Reading an antibody interface with ribosomal protein uL18

A glutamate on a helix of large ribosomal subunit protein uL18, from Candidatus Berkelbacteria, offers a negative charge amid a patch rich in lysines. This patch is the target of the antibody Fv examined here. All structures and binding effects described are computed predictions and should not be taken for laboratory measurements.

Target sequence: MTRKNIRKIGVKNKIGQTMRPKLYVFRSNKEIYAQIIDGRSGKILVSASSLKIQDKKNKTQVAKIVGQKLAEKAKEASISQVIFNRRGYKYHGRVAALAEGARQSGLKF

Starting Fv: VH: QVQLVQSGAEVKKPGASVKVSCKAFGYTFTDRFIHWVRQAPGQGLEWVGWIDPDFDVTRYAQKFQGRVTMTRDTSISTAYMELSRLRSDDTAVYYCARLLSGSKGAFGSWGQGTMVTVSS VL: DIQMTQSPSSVSASVGDRVTIACQASQYSGTPVNWYQQRPGKAPQLLIYKASNLYSGVPSRFSGSGSGTDFTLTINSLQPEDFATYYCQQLVEGTATFGGGTKLEIK

Structure prediction before any mutation:
Amino acid sequence: MTRKNIRKIGVKNKIGQTMRPKLYVFRSNKEIYAQIIDGRSGKILVSASSLKIQDKKNKTQVAKIVGQKLAEKAKEASISQVIFNRRGYKYHGRVAALAEGARQSGLKF
Amino acid sequence: QVQLVQSGAEVKKPGASVKVSCKAFGYTFTDRFIHWVRQAPGQGLEWVGWIDPDFDVTRYAQKFQGRVTMTRDTSISTAYMELSRLRSDDTAVYYCARLLSGSKGAFGSWGQGTMVTVSS
Amino acid sequence: DIQMTQSPSSVSASVGDRVTIACQASQYSGTPVNWYQQRPGKAPQLLIYKASNLYSGVPSRFSGSGSGTDFTLTINSLQPEDFATYYCQQLVEGTATFGGGTKLEIK
């Protein structure tokens, strides 16, 4: 294995010591989505999105609501701590609002 | 106000399958898990599992793994629990339930229950 | 797996009595216990959540206490409508566990 390949695999395996699920955020012009993924298996543990939110005038507030919904589901699944993975999005705007909403509802990261 | 309305009673033979429905009212169906809990006659409450209706994510009690399938139809806000290879000891009332927000795991809303009878 | 042990399994009491029901978790989880009342032929109904918080519409004669692995439900001044079975419950690691139940019979 190359040094890069070992580092990629090693990061996933060493995150096994925390075994914390990962919070992924996805967004489009209209919608925002969040999923918590099991760190080992890649299985989706909980999810939330803006798809069923009726008032979408303020996209930053919608993103915050999605973060709050995600954190409530995380509590129900007994997930208290995650690793935030913004997947190349910058940490501001709707992505930051979602993260703020999740933190305000008790999700640690 | 949250309301969960279940399908009617079922009588099945051993080896068959049963599918119980739970229609949700009064909230956005995809925002909350639906849990399933059963109670054999004269017995206590037994948790079967839950479904997150968003993206059809499930978790089952180990006892039911391989025999239970939980699904949903978001267009009609309805969750389903299917139990296969029925045995006489699967005779029970099956409830759907939803957590009370902010309660750290308390079931604030319950369906009325669906009696499933498994007999020869 | 965490097991929840309720005691007693049944109790007979008179109207006006004070009744205490115990619930013990087999191991510490840091998670509070919830309490339910189930009348014959009905679905369970939430009484107490987070060990001591009274659910909306529940009479103040019901109270809950405890922490760690040991929790109690107390009914002060028992009423005829309190004839029911009572269950404790936790949600731990994404799974729910119920106690075996306590049947309260009114003399």

Numbering runs sequentially along each chain. The glutamate, target Glu76, meets heavy-chain Phe33, His35 and Leu99 and light-chain Leu91. The site also includes helical Lys69 and Lys73 and a strand running from Leu45 to Ser47. Each candidate is compared with the template, the best design so far, which is initially the starting Fv.

What does heavy-chain D52W do? Asp52, in CDR-H2, packs against target Lys73, forms a salt bridge with it and hydrogen-bonds to the backbone of target Ser47. Predicted binding is far weaker. No reliable pose emerges, perhaps because tryptophan is too large to fit between strand and helix.

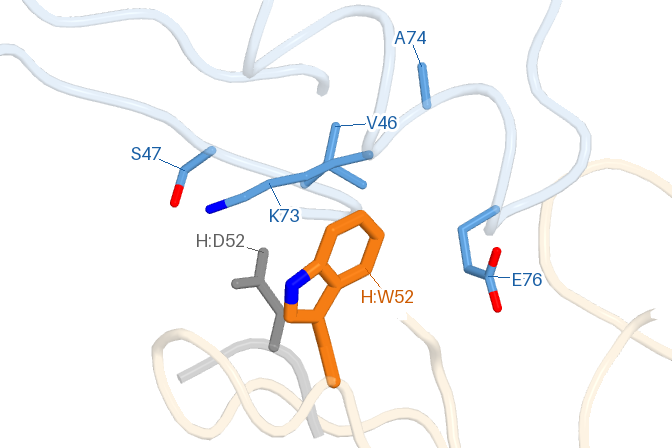
Heavy-chain D52W is shown with the old side chain gray, the new one orange and target residues, including Ser47 and Lys73, blue. Each close-up shows one of several predicted models, with close polar atoms joined by dashes; the text counts only contacts that most of the models share.

How does heavy-chain D52F fare, putting a phenyl ring in place of the same link to target Ser47 and Lys73? It underperforms badly in silico. The Fv cannot be placed with confidence, and a bulky side chain with no polar atoms probably suits neither partner.

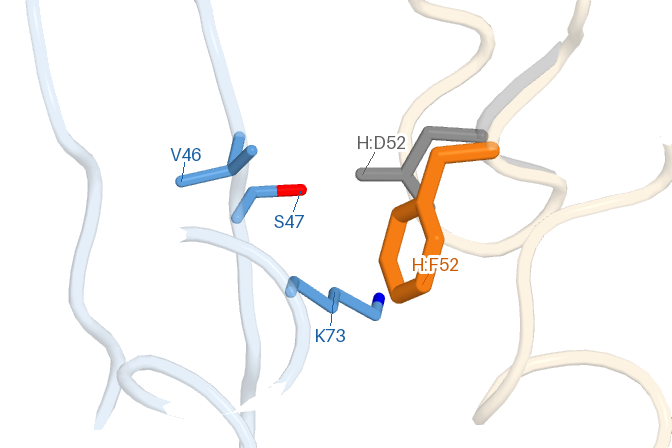
Heavy-chain D52F is overlaid on the template's pose beside target Val46, Ser47 and Lys73.

What follows from heavy-chain H35Y, where the CDR-H1 histidine hydrogen-bonds to target Glu76? The replacement is predicted to weaken binding greatly. The pose is uncertain, but tyrosine's longer reach may carry its hydroxyl beyond the spot where that bond can form.

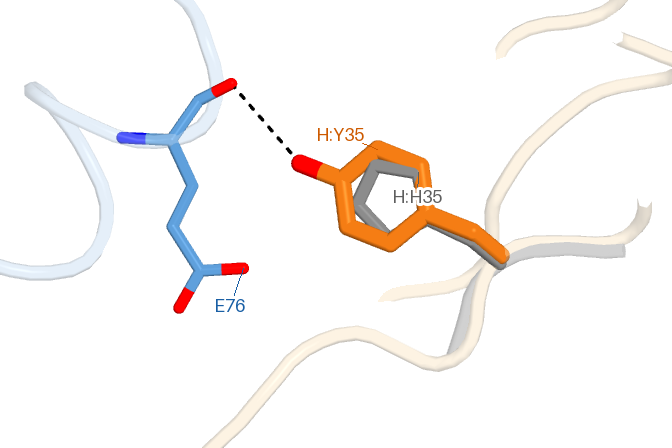
Heavy-chain H35Y appears with target Glu76.

How does heavy-chain T28V/D52K compare? Thr28, in CDR-H1, grazes target Lys52, while heavy-chain Asp52 holds target Ser47 and Lys73. Predicted binding is much weaker, and no dependable pose results. A long, positive side chain facing Lys73 is the likely problem, although the two replacements are not tested separately.

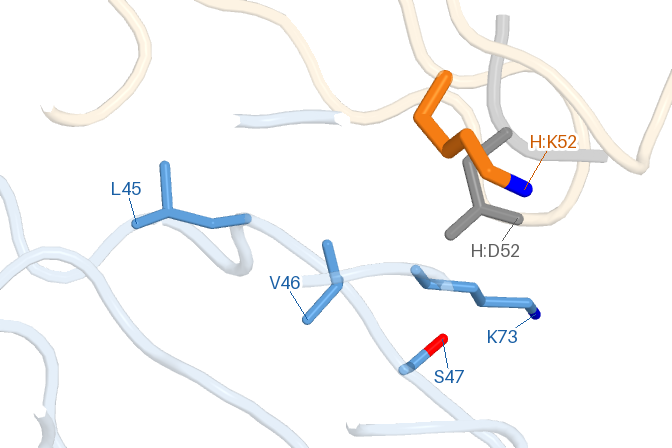
Heavy-chain D52K is drawn with target Leu45, Val46, Ser47 and Lys73.

What about heavy-chain T28V/R59E? Thr28 lightly touches target Lys52, and Arg59, in CDR-H2, brushes target Ala77. This candidate underperforms in silico. Val28 has no lasting contact and Glu59 only skims target Lys43. Such faint contacts neither explain the loss nor show which replacement causes it.

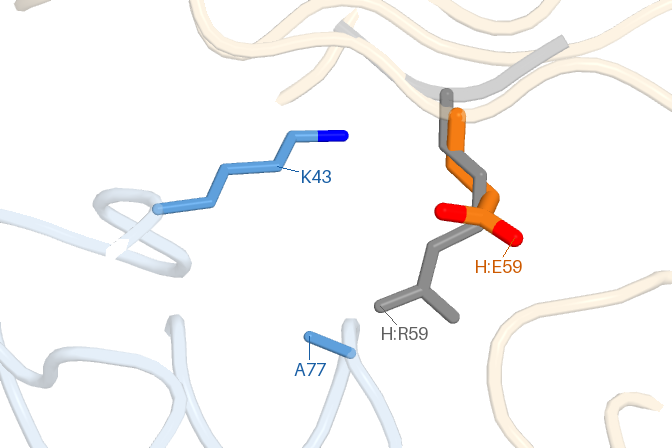
Heavy-chain R59E is shown with target Lys43 and Ala77.

What happens with heavy-chain D31Y/F33Y in CDR-H1? Asp31 forms a salt bridge with target Lys69, and Phe33 rests against target Val46, Lys73, Glu76 and Ala77. The pair is predicted to weaken binding sharply. Without a trustworthy pose, the lost charge, a hydroxyl crowding the ring's seat, or both could be responsible.

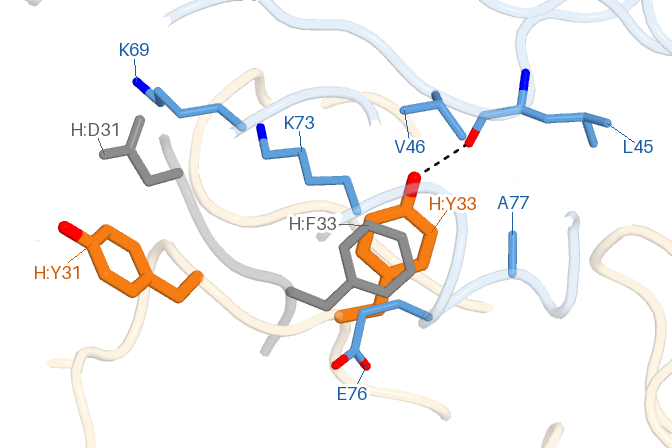
Heavy-chain D31Y/F33Y appears with target residues including Val46, Lys69, Lys73 and Glu76.

What is the effect of heavy-chain F33P, which exchanges the ring lying across target Val46, Lys73, Glu76 and Ala77 for proline? Predicted binding is far weaker. The complex has no well-defined arrangement, plausibly because proline covers little of that surface and also restricts the backbone.

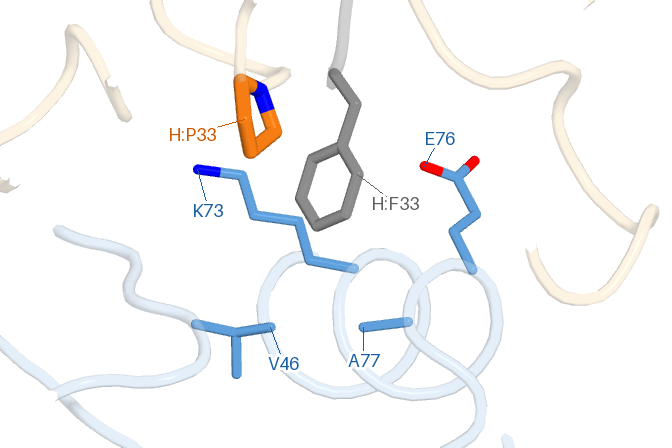
Heavy-chain F33P is drawn among target Val46, Lys73, Glu76 and Ala77.

How does heavy-chain D52N fare, swapping the acid that engages target Ser47 and Lys73 for an amide? It outperforms the template in silico and takes its place. The pose shifts: Asn52 hydrogen-bonds to the backbone of target Leu45, and heavy-chain Phe55 gains packing against target Val46. Heavy-chain Asp31 and Asp54 lose their salt bridges to target Lys69 and Lys73, respectively, and heavy-chain Phe33 leaves Lys73. A closer fit along the strand may outweigh these losses.

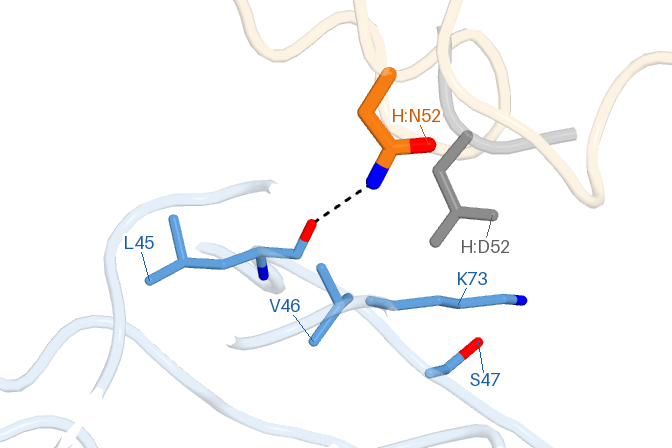
Heavy-chain D52N is shown beside target Leu45, Val46, Ser47 and Lys73.

What comes of heavy-chain D31Q/light-chain G94E? Asp31 now forms a salt bridge with target Lys52, while Gly94, in CDR-L3, grazes target Lys75, Glu76 and Ser78. The candidate underperforms by a wide margin in silico and has no reliable pose. Losing the charge pair could matter, as could forcing a side chain into glycine's narrow space.

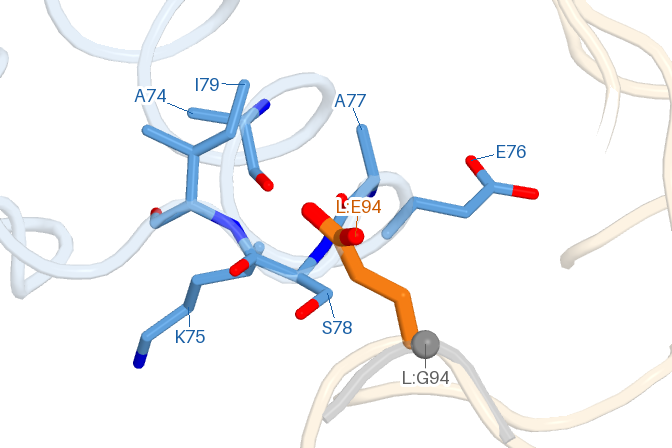
Light-chain G94E is overlaid on the template's pose near target Lys75, Glu76, Ala77 and Ser78.

What does heavy-chain G102P do in CDR-H3, where the glycine only brushes target Glu72? Predicted binding is essentially unchanged, so the template keeps glycine. Pro102 lies against target Glu72 and Glu76, a reminder that added contact need not bring a predicted gain.

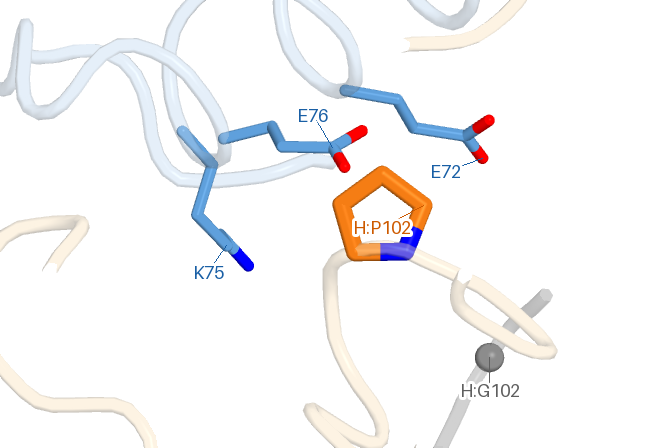
Heavy-chain G102P appears with target Glu72, Lys75 and Glu76, with the template overlaid on the new pose.

How does heavy-chain D31Y behave alone, replacing the acid paired with target Lys52? It is predicted to weaken binding greatly, and the pose is unresolved. Every candidate lacking Asp31 has fared poorly, which suggests that a small acid suits the nearby lysines.

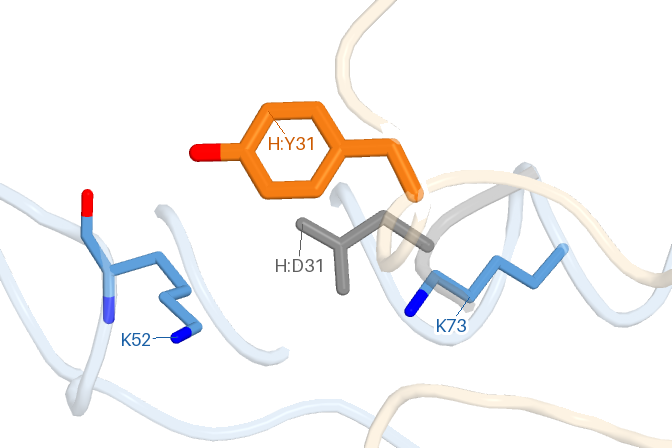
Heavy-chain D31Y is drawn with target Lys52 and Lys73.

What about heavy-chain L100F, at a CDR-H3 leucine with no persistent target contact? Predicted binding is much weaker. Phe100 makes no steady contact either, yet heavy-chain Val57 loses its packing with target Leu45, and light-chain Glu93 its backbone hydrogen bond to target Ser78. The ring may act indirectly by displacing neighbouring loops.

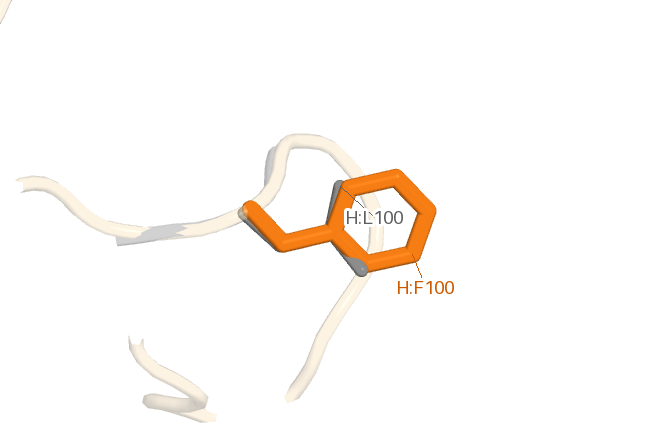
Heavy-chain L100F is shown with the template overlaid on the new pose and no target residue near enough to draw.

What results from heavy-chain F33M, where the ring now contacts target Val46, Glu76 and Ala77? In silico, the candidate underperforms severely. No convincing pose is found. Methionine is hydrophobic but flexible, so the position probably needs phenylalanine's flat, rigid shape.

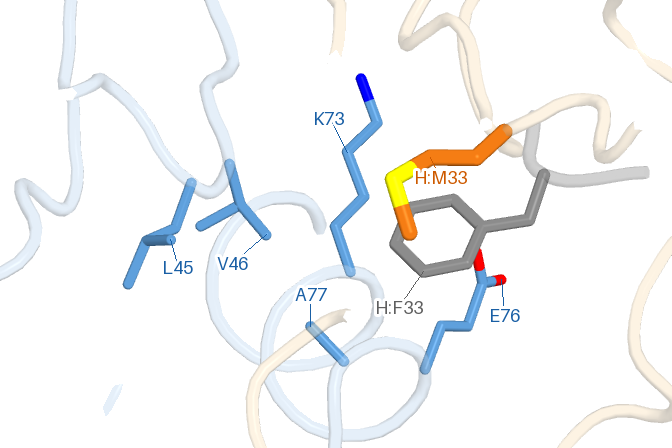
Heavy-chain F33M appears among target Leu45, Val46, Lys73, Glu76 and Ala77.

How does heavy-chain H35Y fare in the Asn52 template, where histidine still hydrogen-bonds to target Glu76? Predicted binding is again far weaker, with an uncertain pose. The same result in two backgrounds suggests that tyrosine is too large here.

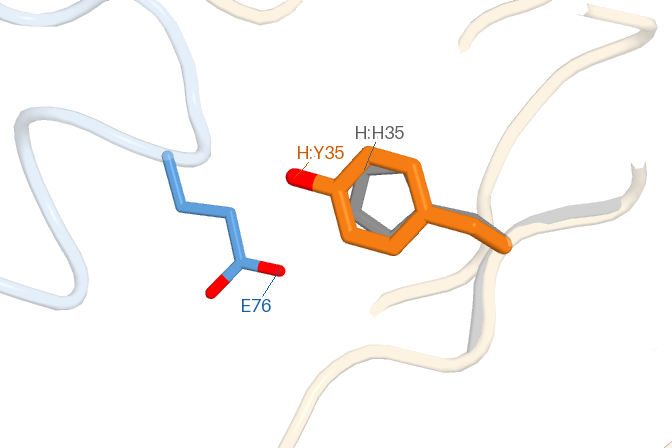
Heavy-chain H35Y is overlaid on the template's pose next to target Glu76.

What does heavy-chain F55S do in CDR-H2, where the ring leans on target Ile44, Val46 and Ser47? It is predicted to strengthen binding and joins the template. Ser55 keeps contact with Ile44 and hydrogen-bonds to the backbone of target Leu45. Heavy-chain Thr30 regains a backbone hydrogen bond to target Lys73, and the salt bridges from heavy-chain Asp31 and Asp54 to target Lys69 and Lys73 return. Heavy-chain Val57 lets go of target Leu45, and light-chain Glu93 of target Ser78. A small polar residue may satisfy the strand's backbone while letting the acids reach their lysines.

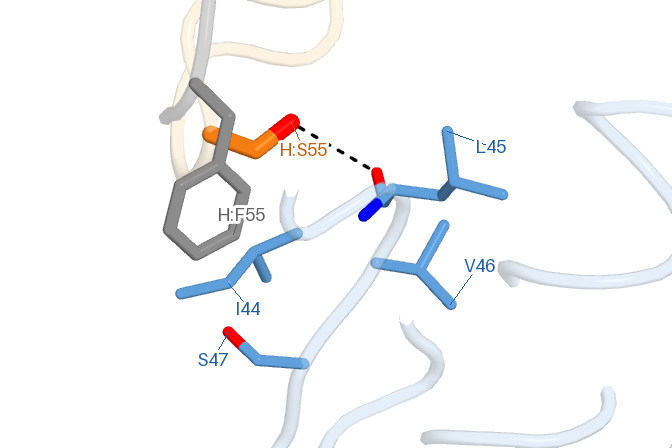
Heavy-chain F55S is drawn along target Ile44, Leu45, Val46 and Ser47.

What happens with heavy-chain N52D/G102P? Asn52 hydrogen-bonds to the backbone of target Leu45, and the Gly102 backbone now bonds to target Glu72. Predicted binding is stronger, and both replacements are kept. In a shifted pose, Asp52 packs and pairs with target Lys73, while Pro102 rests on target Lys75 and Glu76. Heavy-chain Phe33 trades target Ala77 for Lys73, and heavy-chain Asp54 adds a backbone hydrogen bond to target Lys52 and a salt bridge to target Lys69. Heavy-chain Thr30 and Asp31 lose their bonds to Lys73 and Lys69. Earlier, aspartate trailed asparagine and proline was neutral, so the gain may depend on their combination or on heavy-chain Ser55.

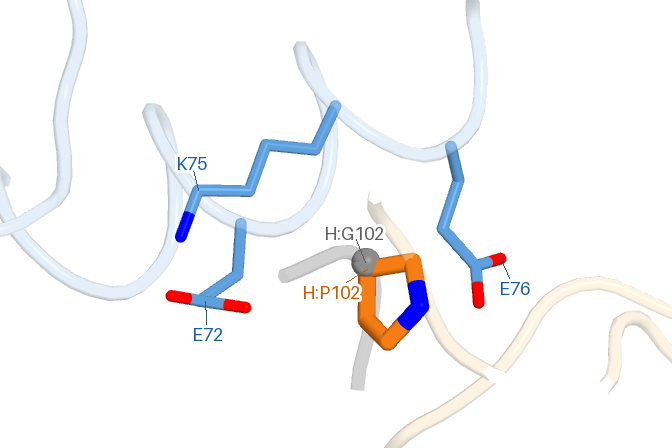
Heavy-chain G102P is shown beside target Glu72, Lys75 and Glu76.

This candidate is the best overall and far outperforms the start in silico. With Asp52 restored, its net change is heavy-chain F55S/G102P.

Final Fv: VH: QVQLVQSGAEVKKPGASVKVSCKAFGYTFTDRFIHWVRQAPGQGLEWVGWIDPDSDVTRYAQKFQGRVTMTRDTSISTAYMELSRLRSDDTAVYYCARLLSPSKGAFGSWGQGTMVTVSS VL: DIQMTQSPSSVSASVGDRVTIACQASQYSGTPVNWYQQRPGKAPQLLIYKASNLYSGVPSRFSGSGSGTDFTLTINSLQPEDFATYYCQQLVEGTATFGGGTKLEIK

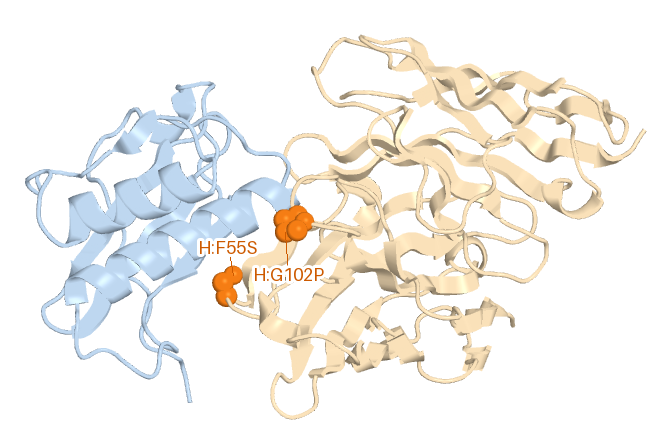
The whole final complex shows the target in pale blue and the Fv in pale orange, with heavy-chain F55S/G102P as orange spheres.

The predictions favor a binder that meets the target's lysines with short acids and surrounds target Glu76. In the confidently modelled final interface, heavy-chain Asp52 and Asp54 share target Lys73, and Asp54 also reaches target Lys69. Heavy-chain Arg32 forms a salt bridge with Glu76, while heavy-chain Phe33, Leu99 and Pro102 pack around it. Heavy-chain Ser55 and Val57 cover target Ser47 and Ile44, and the backbones of light-chain Leu91 and Gly94 bond to target Ser78 and Ala77.

On the heavy chain, the predicted preferences are phenylalanine at 33, histidine at 35, aspartate at 31, a small polar residue at 55, and aspartate or asparagine at 52 according to context. Proline at 102 fits alongside Asp52 and Ser55. The predictions argue against aromatic rings at heavy-chain 52, tyrosine at 31 or 35, proline or methionine at 33, and phenylalanine at 100. Heavy-chain Lys52 and light-chain Glu94 also look unfavorable, though each is seen only with a second replacement.